Designing a minibinder for a TonB C-terminal domain protein

The target is a TonB C-terminal domain-containing protein from Flavobacterium sp. ZT3R18, and the binder is a 94-residue helical miniprotein.

Target sequence: MKKYFVFLILTMASNSYGQRTDDTEIVLKSYEVEKQPVYKGGIGEFDKYMNANFRIDAEKGYEGKMILELIVEKDGSLSNIAIIRDFGYGTSRETLRCLEACPKWEAGEKNGKTVRTLCMVSIDIKDNR

Starting binder: SLRRYFDALYALLEELDPDGPNLEQILEQLAQILEQMLEEAQRGNEDDPEAILELMEIFERKYEEYQRRRGNNNNDQLFQKIYYYFTRIYKVIS

Predicted structure:
Amino acid sequence: MKKYFVFLILTMASNSYGQRTDDTEIVLKSYEVEKQPVYKGGIGEFDKYMNANFRIDAEKGYEGKMILELIVEKDGSLSNIAIIRDFGYGTSRETLRCLEACPKWEAGEKNGKTVRTLCMVSIDIKDNR
Amino acid sequence: SLRRYFDALYALLEELDPDGPNLEQILEQLAQILEQMLEEAQRGNEDDPEAILELMEIFERKYEEYQRRRGNNNNDQLFQKIYYYFTRIYKVIS
Repeated sequence: MKKYFVFLILTMASNSYGQRTDDTEIVLKSYEVEKQPVYKGGIGEFDKYMNANFRIDAEKGYEGKMILELIVEKDGSLSNIAIIRDFGYGTSRETLRCLEACPKWEAGEKNGKTVRTLCMVSIDIKDNR
Repeated sequence: SLRRYFDALYALLEELDPDGPNLEQILEQLAQILEQMLEEAQRGNEDDPEAILELMEIFERKYEEYQRRRGNNNNDQLFQKIYYYFTRIYKVIS
């Protein structure tokens, strides 16, 4: 019985240790991957998602360009989101809210494997109200 | 200042044709200039972030046209490298 307990612990530790490449810590820049991360449906679909979900209580139009830095994780989730440029009116906080609810992206790939990818993302927010 | 690069960047972006025979050569020249610009920007150069945004917008339109015609089956690492440098320069000087 004691040998089984020790064996199970070592097996679980070995599985954690078996990720030798440090995949969870290694982040490739978008220009280092062979296949880019992409939002489902491709180009323009991310802008459509953001514009459909963007809510700002402003008296005037709030159109402008957002510039973001983020990581697309191997499962397609978004992390380490940083706003490089906003255009006021609470657009940074609203952007973060929309990204927390964002459907998963298709992850980047290098050498046939999904990788964590650092992306610079531009979003054109339009006044469609 | 970084202003000495702007004429070269505007000229290269004007010549950038997503379907052109010199696409890769122009992208490589853009990347080299932008890499130098980023190094200078990181040493504390003052500059006009609005000019960087204008250049980025011109580049983004050409990149979107390239992507629309090529789909997901192309390696667009050079386009991504240029976009990375533009964004980093903007971040540093803004």

The site spans target strand residues K65, I67, I84, R85, L118, M120 and S122, the stretch from K29 to Q36, and loop residue I43. Binder helices 3 and 4 face it. Every structure and outcome here is computed, and none has been checked by experiment. Mutations always refer to the binder. Each variant is compared with the working design, the best so far, which changes only when a variant improves on it.

1. What do E60S and Q67F in helix 3 do together with T87I in helix 4? Result: The variant is predicted to bind more weakly. F67 still rests on target I43 and I87 adds contact with target I67, but serine gives up E60's salt bridge to target K65 and hydrogen bond to target S122, a likely cost.

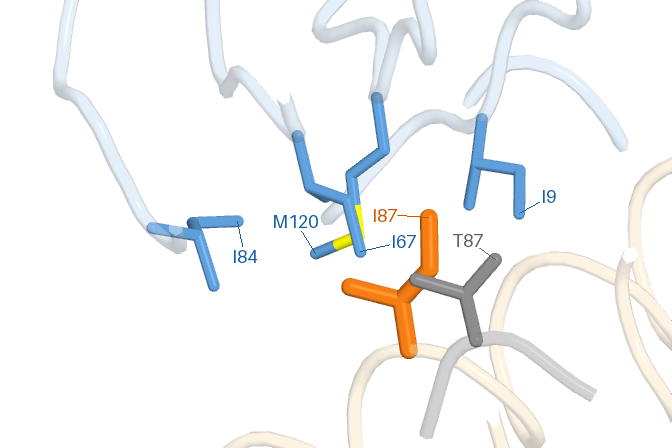
T87I near target I67, I84 and M120, with the old side chain gray, the new one orange and target residues blue. Each close-up shows one of several predicted models, with close polar atoms joined by dashes; the text follows the consensus of the predictions, so the two can differ.

2. How does the binder fare with L53E in helix 3 and D76E in helix 4? Result: The modelled interaction gets weaker. E53 forms a salt bridge with target R85, where leucine only packed, while E76 makes no lasting contact. The binder shifts, and Q67 leaves target I43 and R88 leaves target M120, perhaps outweighing the new charge pair.

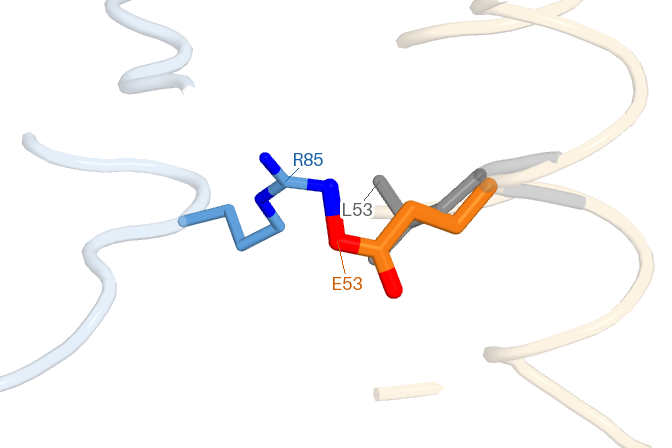
L53E beside target R85, with the old binder laid onto the new pose.

3. What if D76E is paired with K91R, also in helix 4? Result: The pair is predicted to be tolerated, with about the same outcome, and is not kept. Arginine preserves lysine's positive charge, its salt bridge to target E69 and its packing on target I84. E76 reaches target Q36 to no evident benefit.

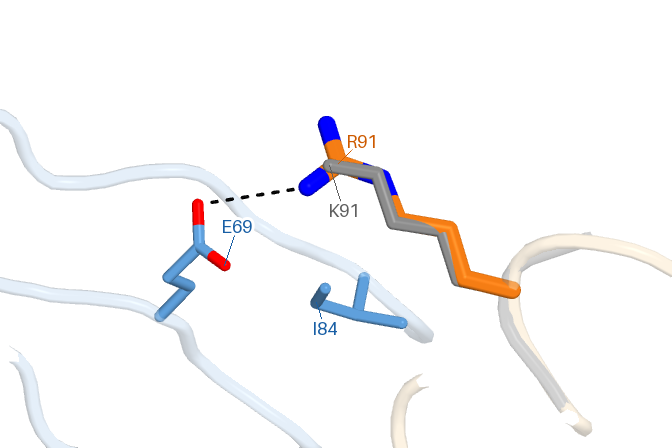
K91R with target E69 and I84.

4. What follows from L53Q and E60F, both in helix 3? Result: The pair is predicted to be severely damaging. The binder has no reliable placement, so new contacts cannot be read. Phenylalanine cannot replace E60's charge pairing with target K65, which may contribute.

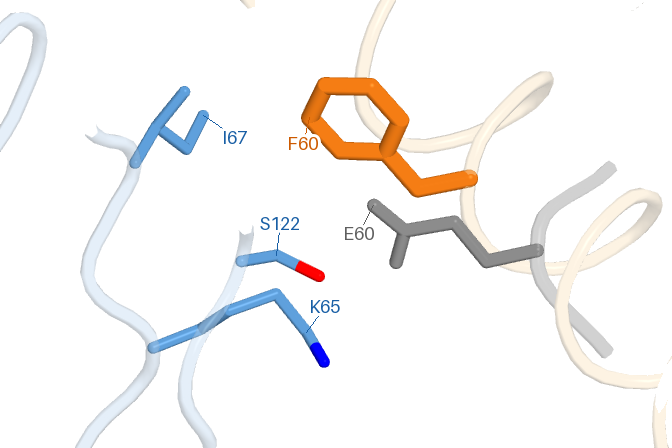
E60F near target K65, I67 and S122.

5. How does E60N combine with T87I? Result: This is a poorer predicted binder. I87 again reaches target I67, but the shorter, neutral N60 loses the salt bridge to target K65 and only grazes target S122. The added packing apparently does not compensate.

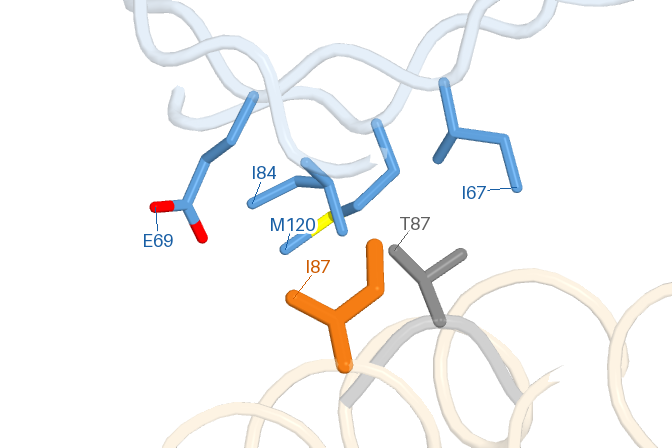
T87I among target I67, E69, I84 and M120.

6. What about L53S and E57W in helix 3, with D76S? Result: Predicted binding weakens. S53 trades leucine's packing on target R85 for a hydrogen bond, W57 lies against target K65 as glutamate did, and S76 stays clear of the target. Losing leucine's nonpolar surface may matter, though the contacts single out no cause.

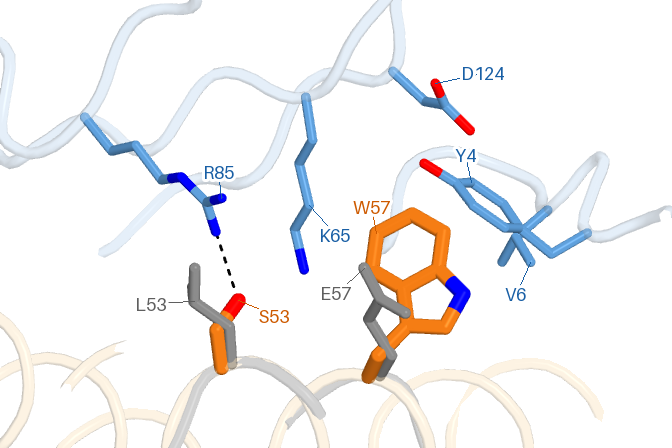
L53S and E57W near target K65, R85 and D124, with the old binder laid onto the new pose.

7. How does helix 4 respond to Q77N and Y83G? Result: The modelled interaction gets weaker. N77 keeps the hydrogen bond to target V33's backbone and adds one to target Q36. Glycine, however, removes Y83's packing on target M120 and its hydrogen bond to target S122's backbone, and it tends to destabilize helices.

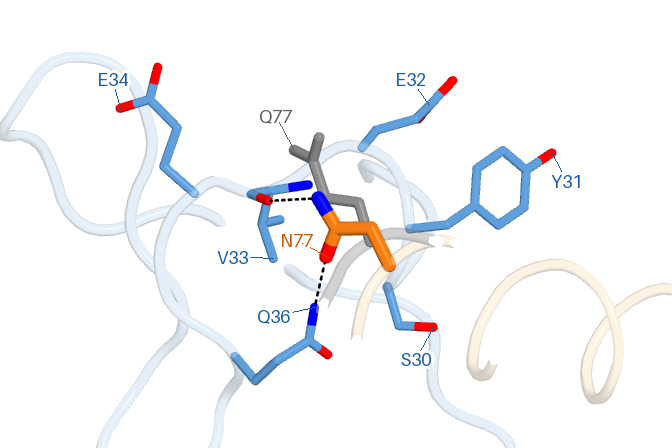
Q77N beside target Y31, V33 and Q36.

8. What happens with E60D and, in helix 4, K81F? Result: The variant is predicted to bind far more weakly, with no dependable pose. Aspartate keeps the charge but may be too short to reach target K65 and S122. Replacing K81, which lay against target Y31, could also be responsible.

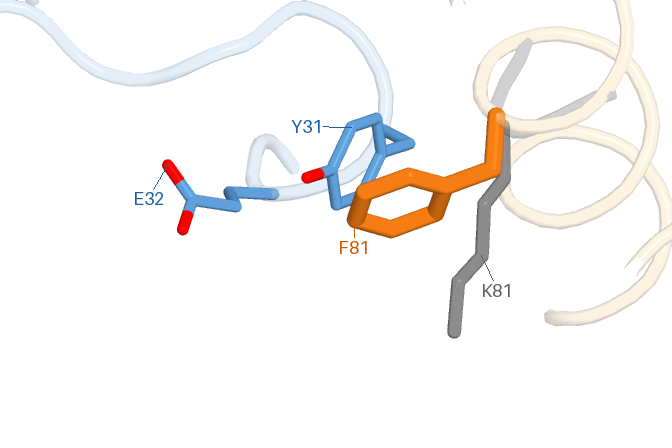
K81F near target Y31 and E32, with the variant laid onto the earlier design's pose.

9. What is the effect of Q77M and Y90F in helix 4? Result: Together they are predicted to be damaging. M77 loses the hydrogen bond to target V33's backbone and only brushes its surroundings. F90 still packs on target I84 and R85 but lacks the hydroxyl that bonded to R85. Either loss could matter.

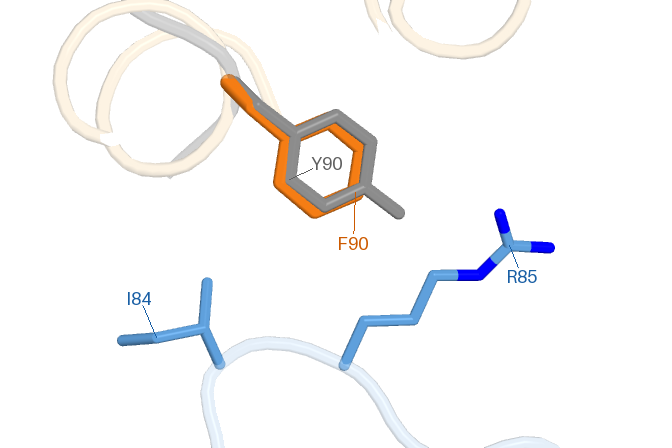
Y90F with target I84 and R85.

10. Where do L53Q, D76R and Q77N lead? Result: They give a poorer predicted binder. Q53 still packs on target R85 and R76 finds no partner. N77 touches target Y31 but lacks the bond to target V33's backbone. E60 also loses its hydrogen bond to target S122, so the cost may be spread across both helices.

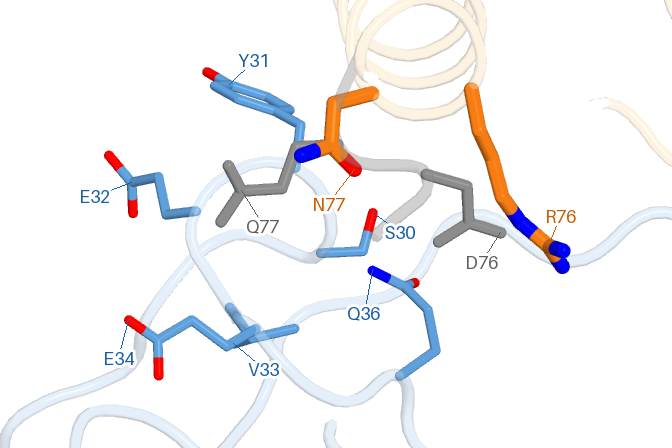
Q77N and D76R near target Y31, V33 and Q36.

11. What comes of E60R with Q80M and Y84A in helix 4? Result: The modelled interaction gets much weaker, and the binder's position becomes uncertain. Arginine puts a positive charge where E60 met target K65, methionine cannot reproduce Q80's hydrogen bond to target S30, and alanine removes the ring that lay on target K29, Y31 and M120. All are plausible costs.

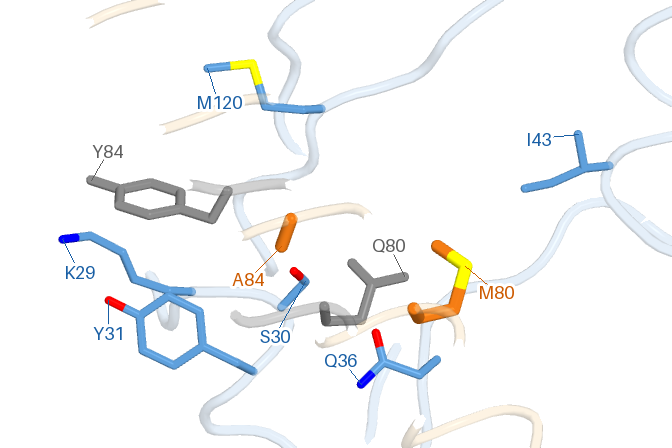
Q80M and Y84A near target K29, S30, Y31 and M120.

12. How do L34A in helix 2 and N73T in helix 4 affect the design? Result: The variant is predicted to bind more tightly and becomes the working design. Neither position steadily touches the target. M56 gains packing on target I67, while K91 loses its hold on target E69 and I84, and Y83 its bond to target S122's backbone. These contacts do not explain the gain.

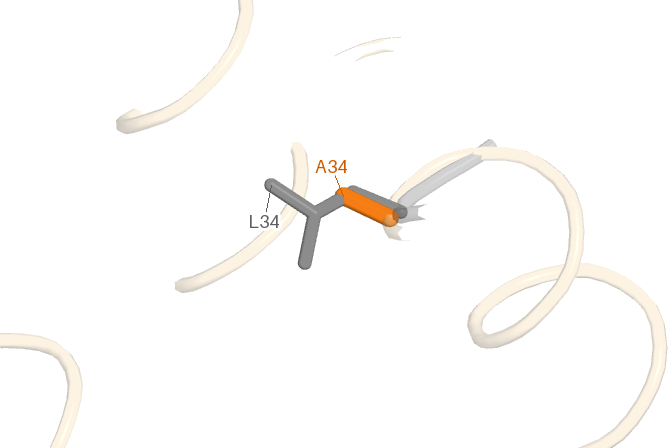
L34A, with no target residue close enough to be drawn.

13. What do Y83V, Y84H and T87L do to helix 4? Result: Predicted binding gets weaker. V83 and L87 still meet target M120, but L87 lacks threonine's contact with target I84. The smaller, more polar H84 keeps target Y31 and loses K29 and M120, suggesting that this patch needs fuller cover.

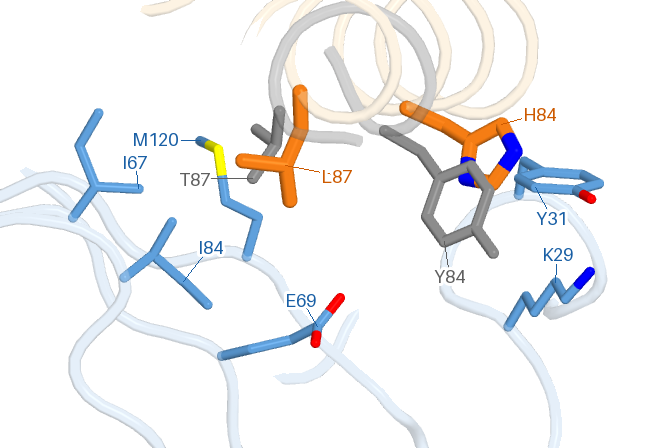
Y84H and T87L near target K29, Y31, I84 and M120.

14. How about M56R and Q67L in helix 3, with Y84W? Result: This is a poorer predicted binder. L67 and W84 keep their predecessors' partners, and R56 stays on target I67 while adding a hydrogen bond to target S122. A charge beside nonpolar I67 may be costly, but the contacts give no clear explanation.

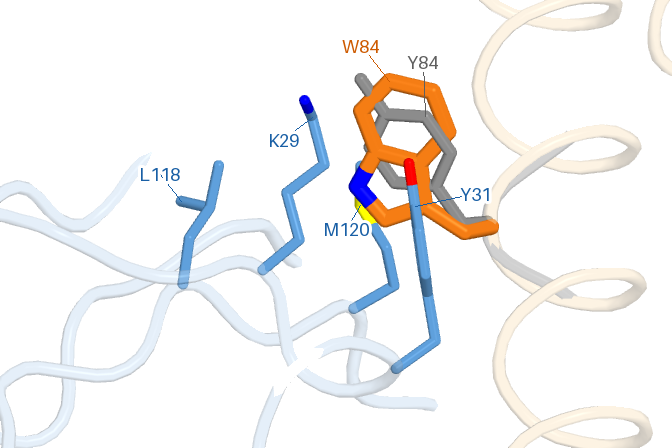
Y84W among target K29, Y31, L118 and M120.

15. What changes with E40N in helix 2 and K91M? Result: The modelled interaction gets stronger, and both mutations join the working design. Position 40 stays away from the target. K91 had been only skimming target E69, whereas nonpolar M91 packs on target I84. That is a plausible gain, though it cannot be separated from E40N.

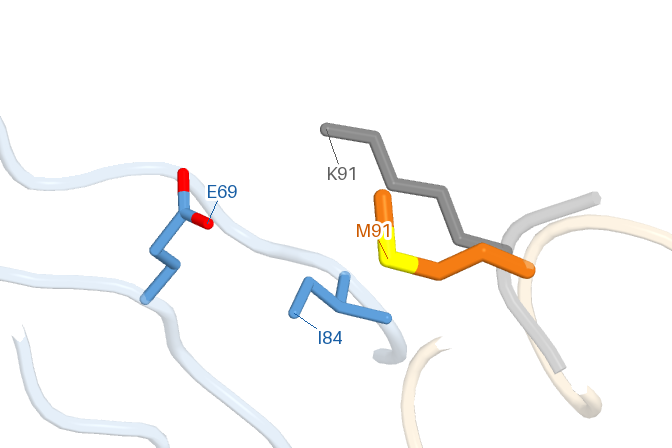
K91M with target E69 and I84.

16. What is the outcome of M56I with Q80N? Result: The pair is predicted to be strongly damaging. I56 no longer reaches target I67. The shorter N80 hydrogen-bonds to target Q36 in place of S30. Both positions may need the reach of their original side chains.

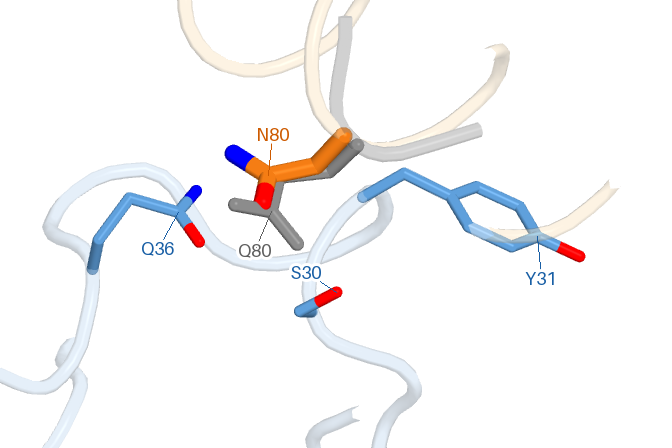
Q80N beside target S30, Y31 and Q36.

17. How do M56V, D76E and Q77F work together? Result: The variant is predicted to bind much more weakly. V56 hardly meets target I67, and E76 loses the contact D76 had gained with target Q36. F77 spreads over target Y31, V33, E34 and Q36 without glutamine's backbone bond. Shortening position 56 is again a suspect.

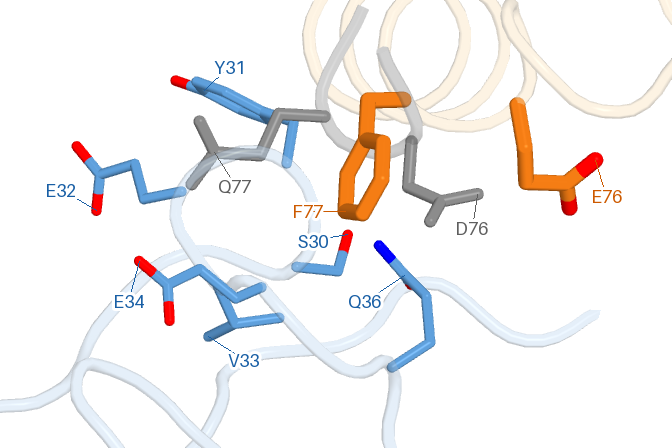
Q77F and D76E near target Y31, V33, E34 and Q36.

18. What about L53E, E60N and T87V? Result: The modelled interaction weakens. E53 pairs with target R85 and V87 adds packing on target I67, but N60 gives up the salt bridge to target K65 and scarcely touches S122. A charge pair elsewhere does not seem to replace the one at position 60.

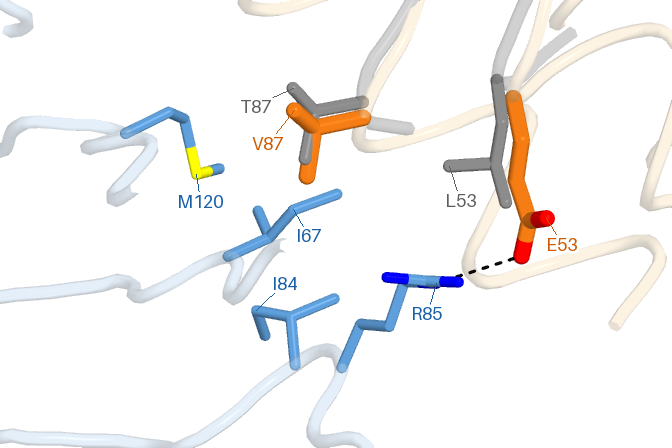
T87V and L53E near target I67, I84, R85 and M120.

19. What do Q77M, Y84F and T87V bring to helix 4? Result: The combination is predicted to be advantageous and is kept. M77 loses the backbone bond but now lies along target Y31, E32 and V33. F84 retains tyrosine's partners and adds target L118, while V87 reaches target I67 and I84 as well as M120. Y83 also hydrogen-bonds to target S122. Removing the hydroxyls at 84 and 87 probably suits this nonpolar patch, although no mutation can take sole credit.

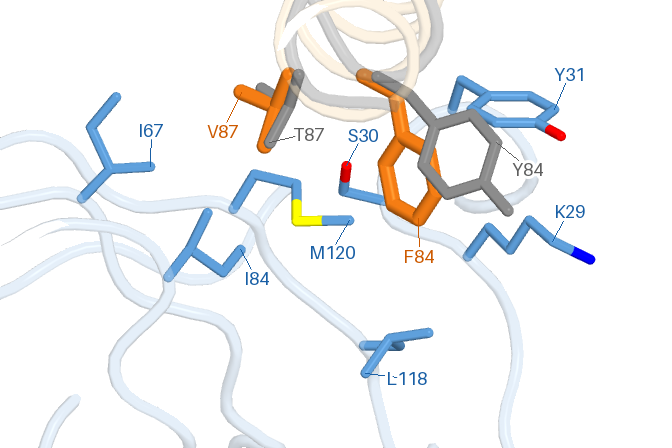
Y84F and T87V among target Y31, I67, I84, L118 and M120.

Variant 19 is the best design overall and a far better predicted binder than the start, with a confidently modelled interface. It carries L34A, E40N, N73T, Q77M, Y84F, T87V and K91M.

Final binder: SLRRYFDALYALLEELDPDGPNLEQILEQLAQIAEQMLENAQRGNEDDPEAILELMEIFERKYEEYQRRRGNTNNDMLFQKIYFYFVRIYMVIS

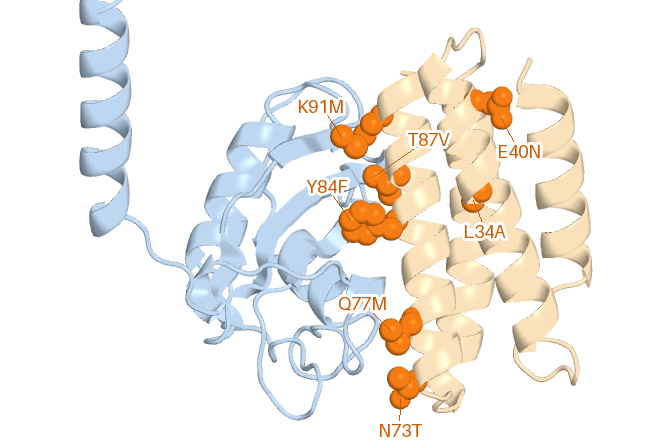
The whole final complex, with the target pale blue, the binder pale orange and side chains that differ from the start as orange spheres.

What does this target want from a binder? Since mutations always came in groups, the lessons are inferences. The predictions favor nonpolar cover from helix 4: phenylalanine at 84 over target Y31, L118 and M120, valine at 87 among target I67, I84 and M120, and methionine at 91 against target I84. Methionine at 77 fits along target Y31 to V33 in that setting, though it did not help alongside Y90F.

Around this patch, the predictions favor keeping the binder's E60 for target K65 and S122, Q80 for target S30, Y83 for target M120 and S122, and L53 and Y90 against target R85. Every variant replacing one of these, or M56, was a poorer predicted binder. Avoid shortening or neutralizing E60, putting short branched side chains at 56, stripping the rings from 83 and 84, and assuming that an extra salt bridge or hydrogen bond will repay the contacts it displaces.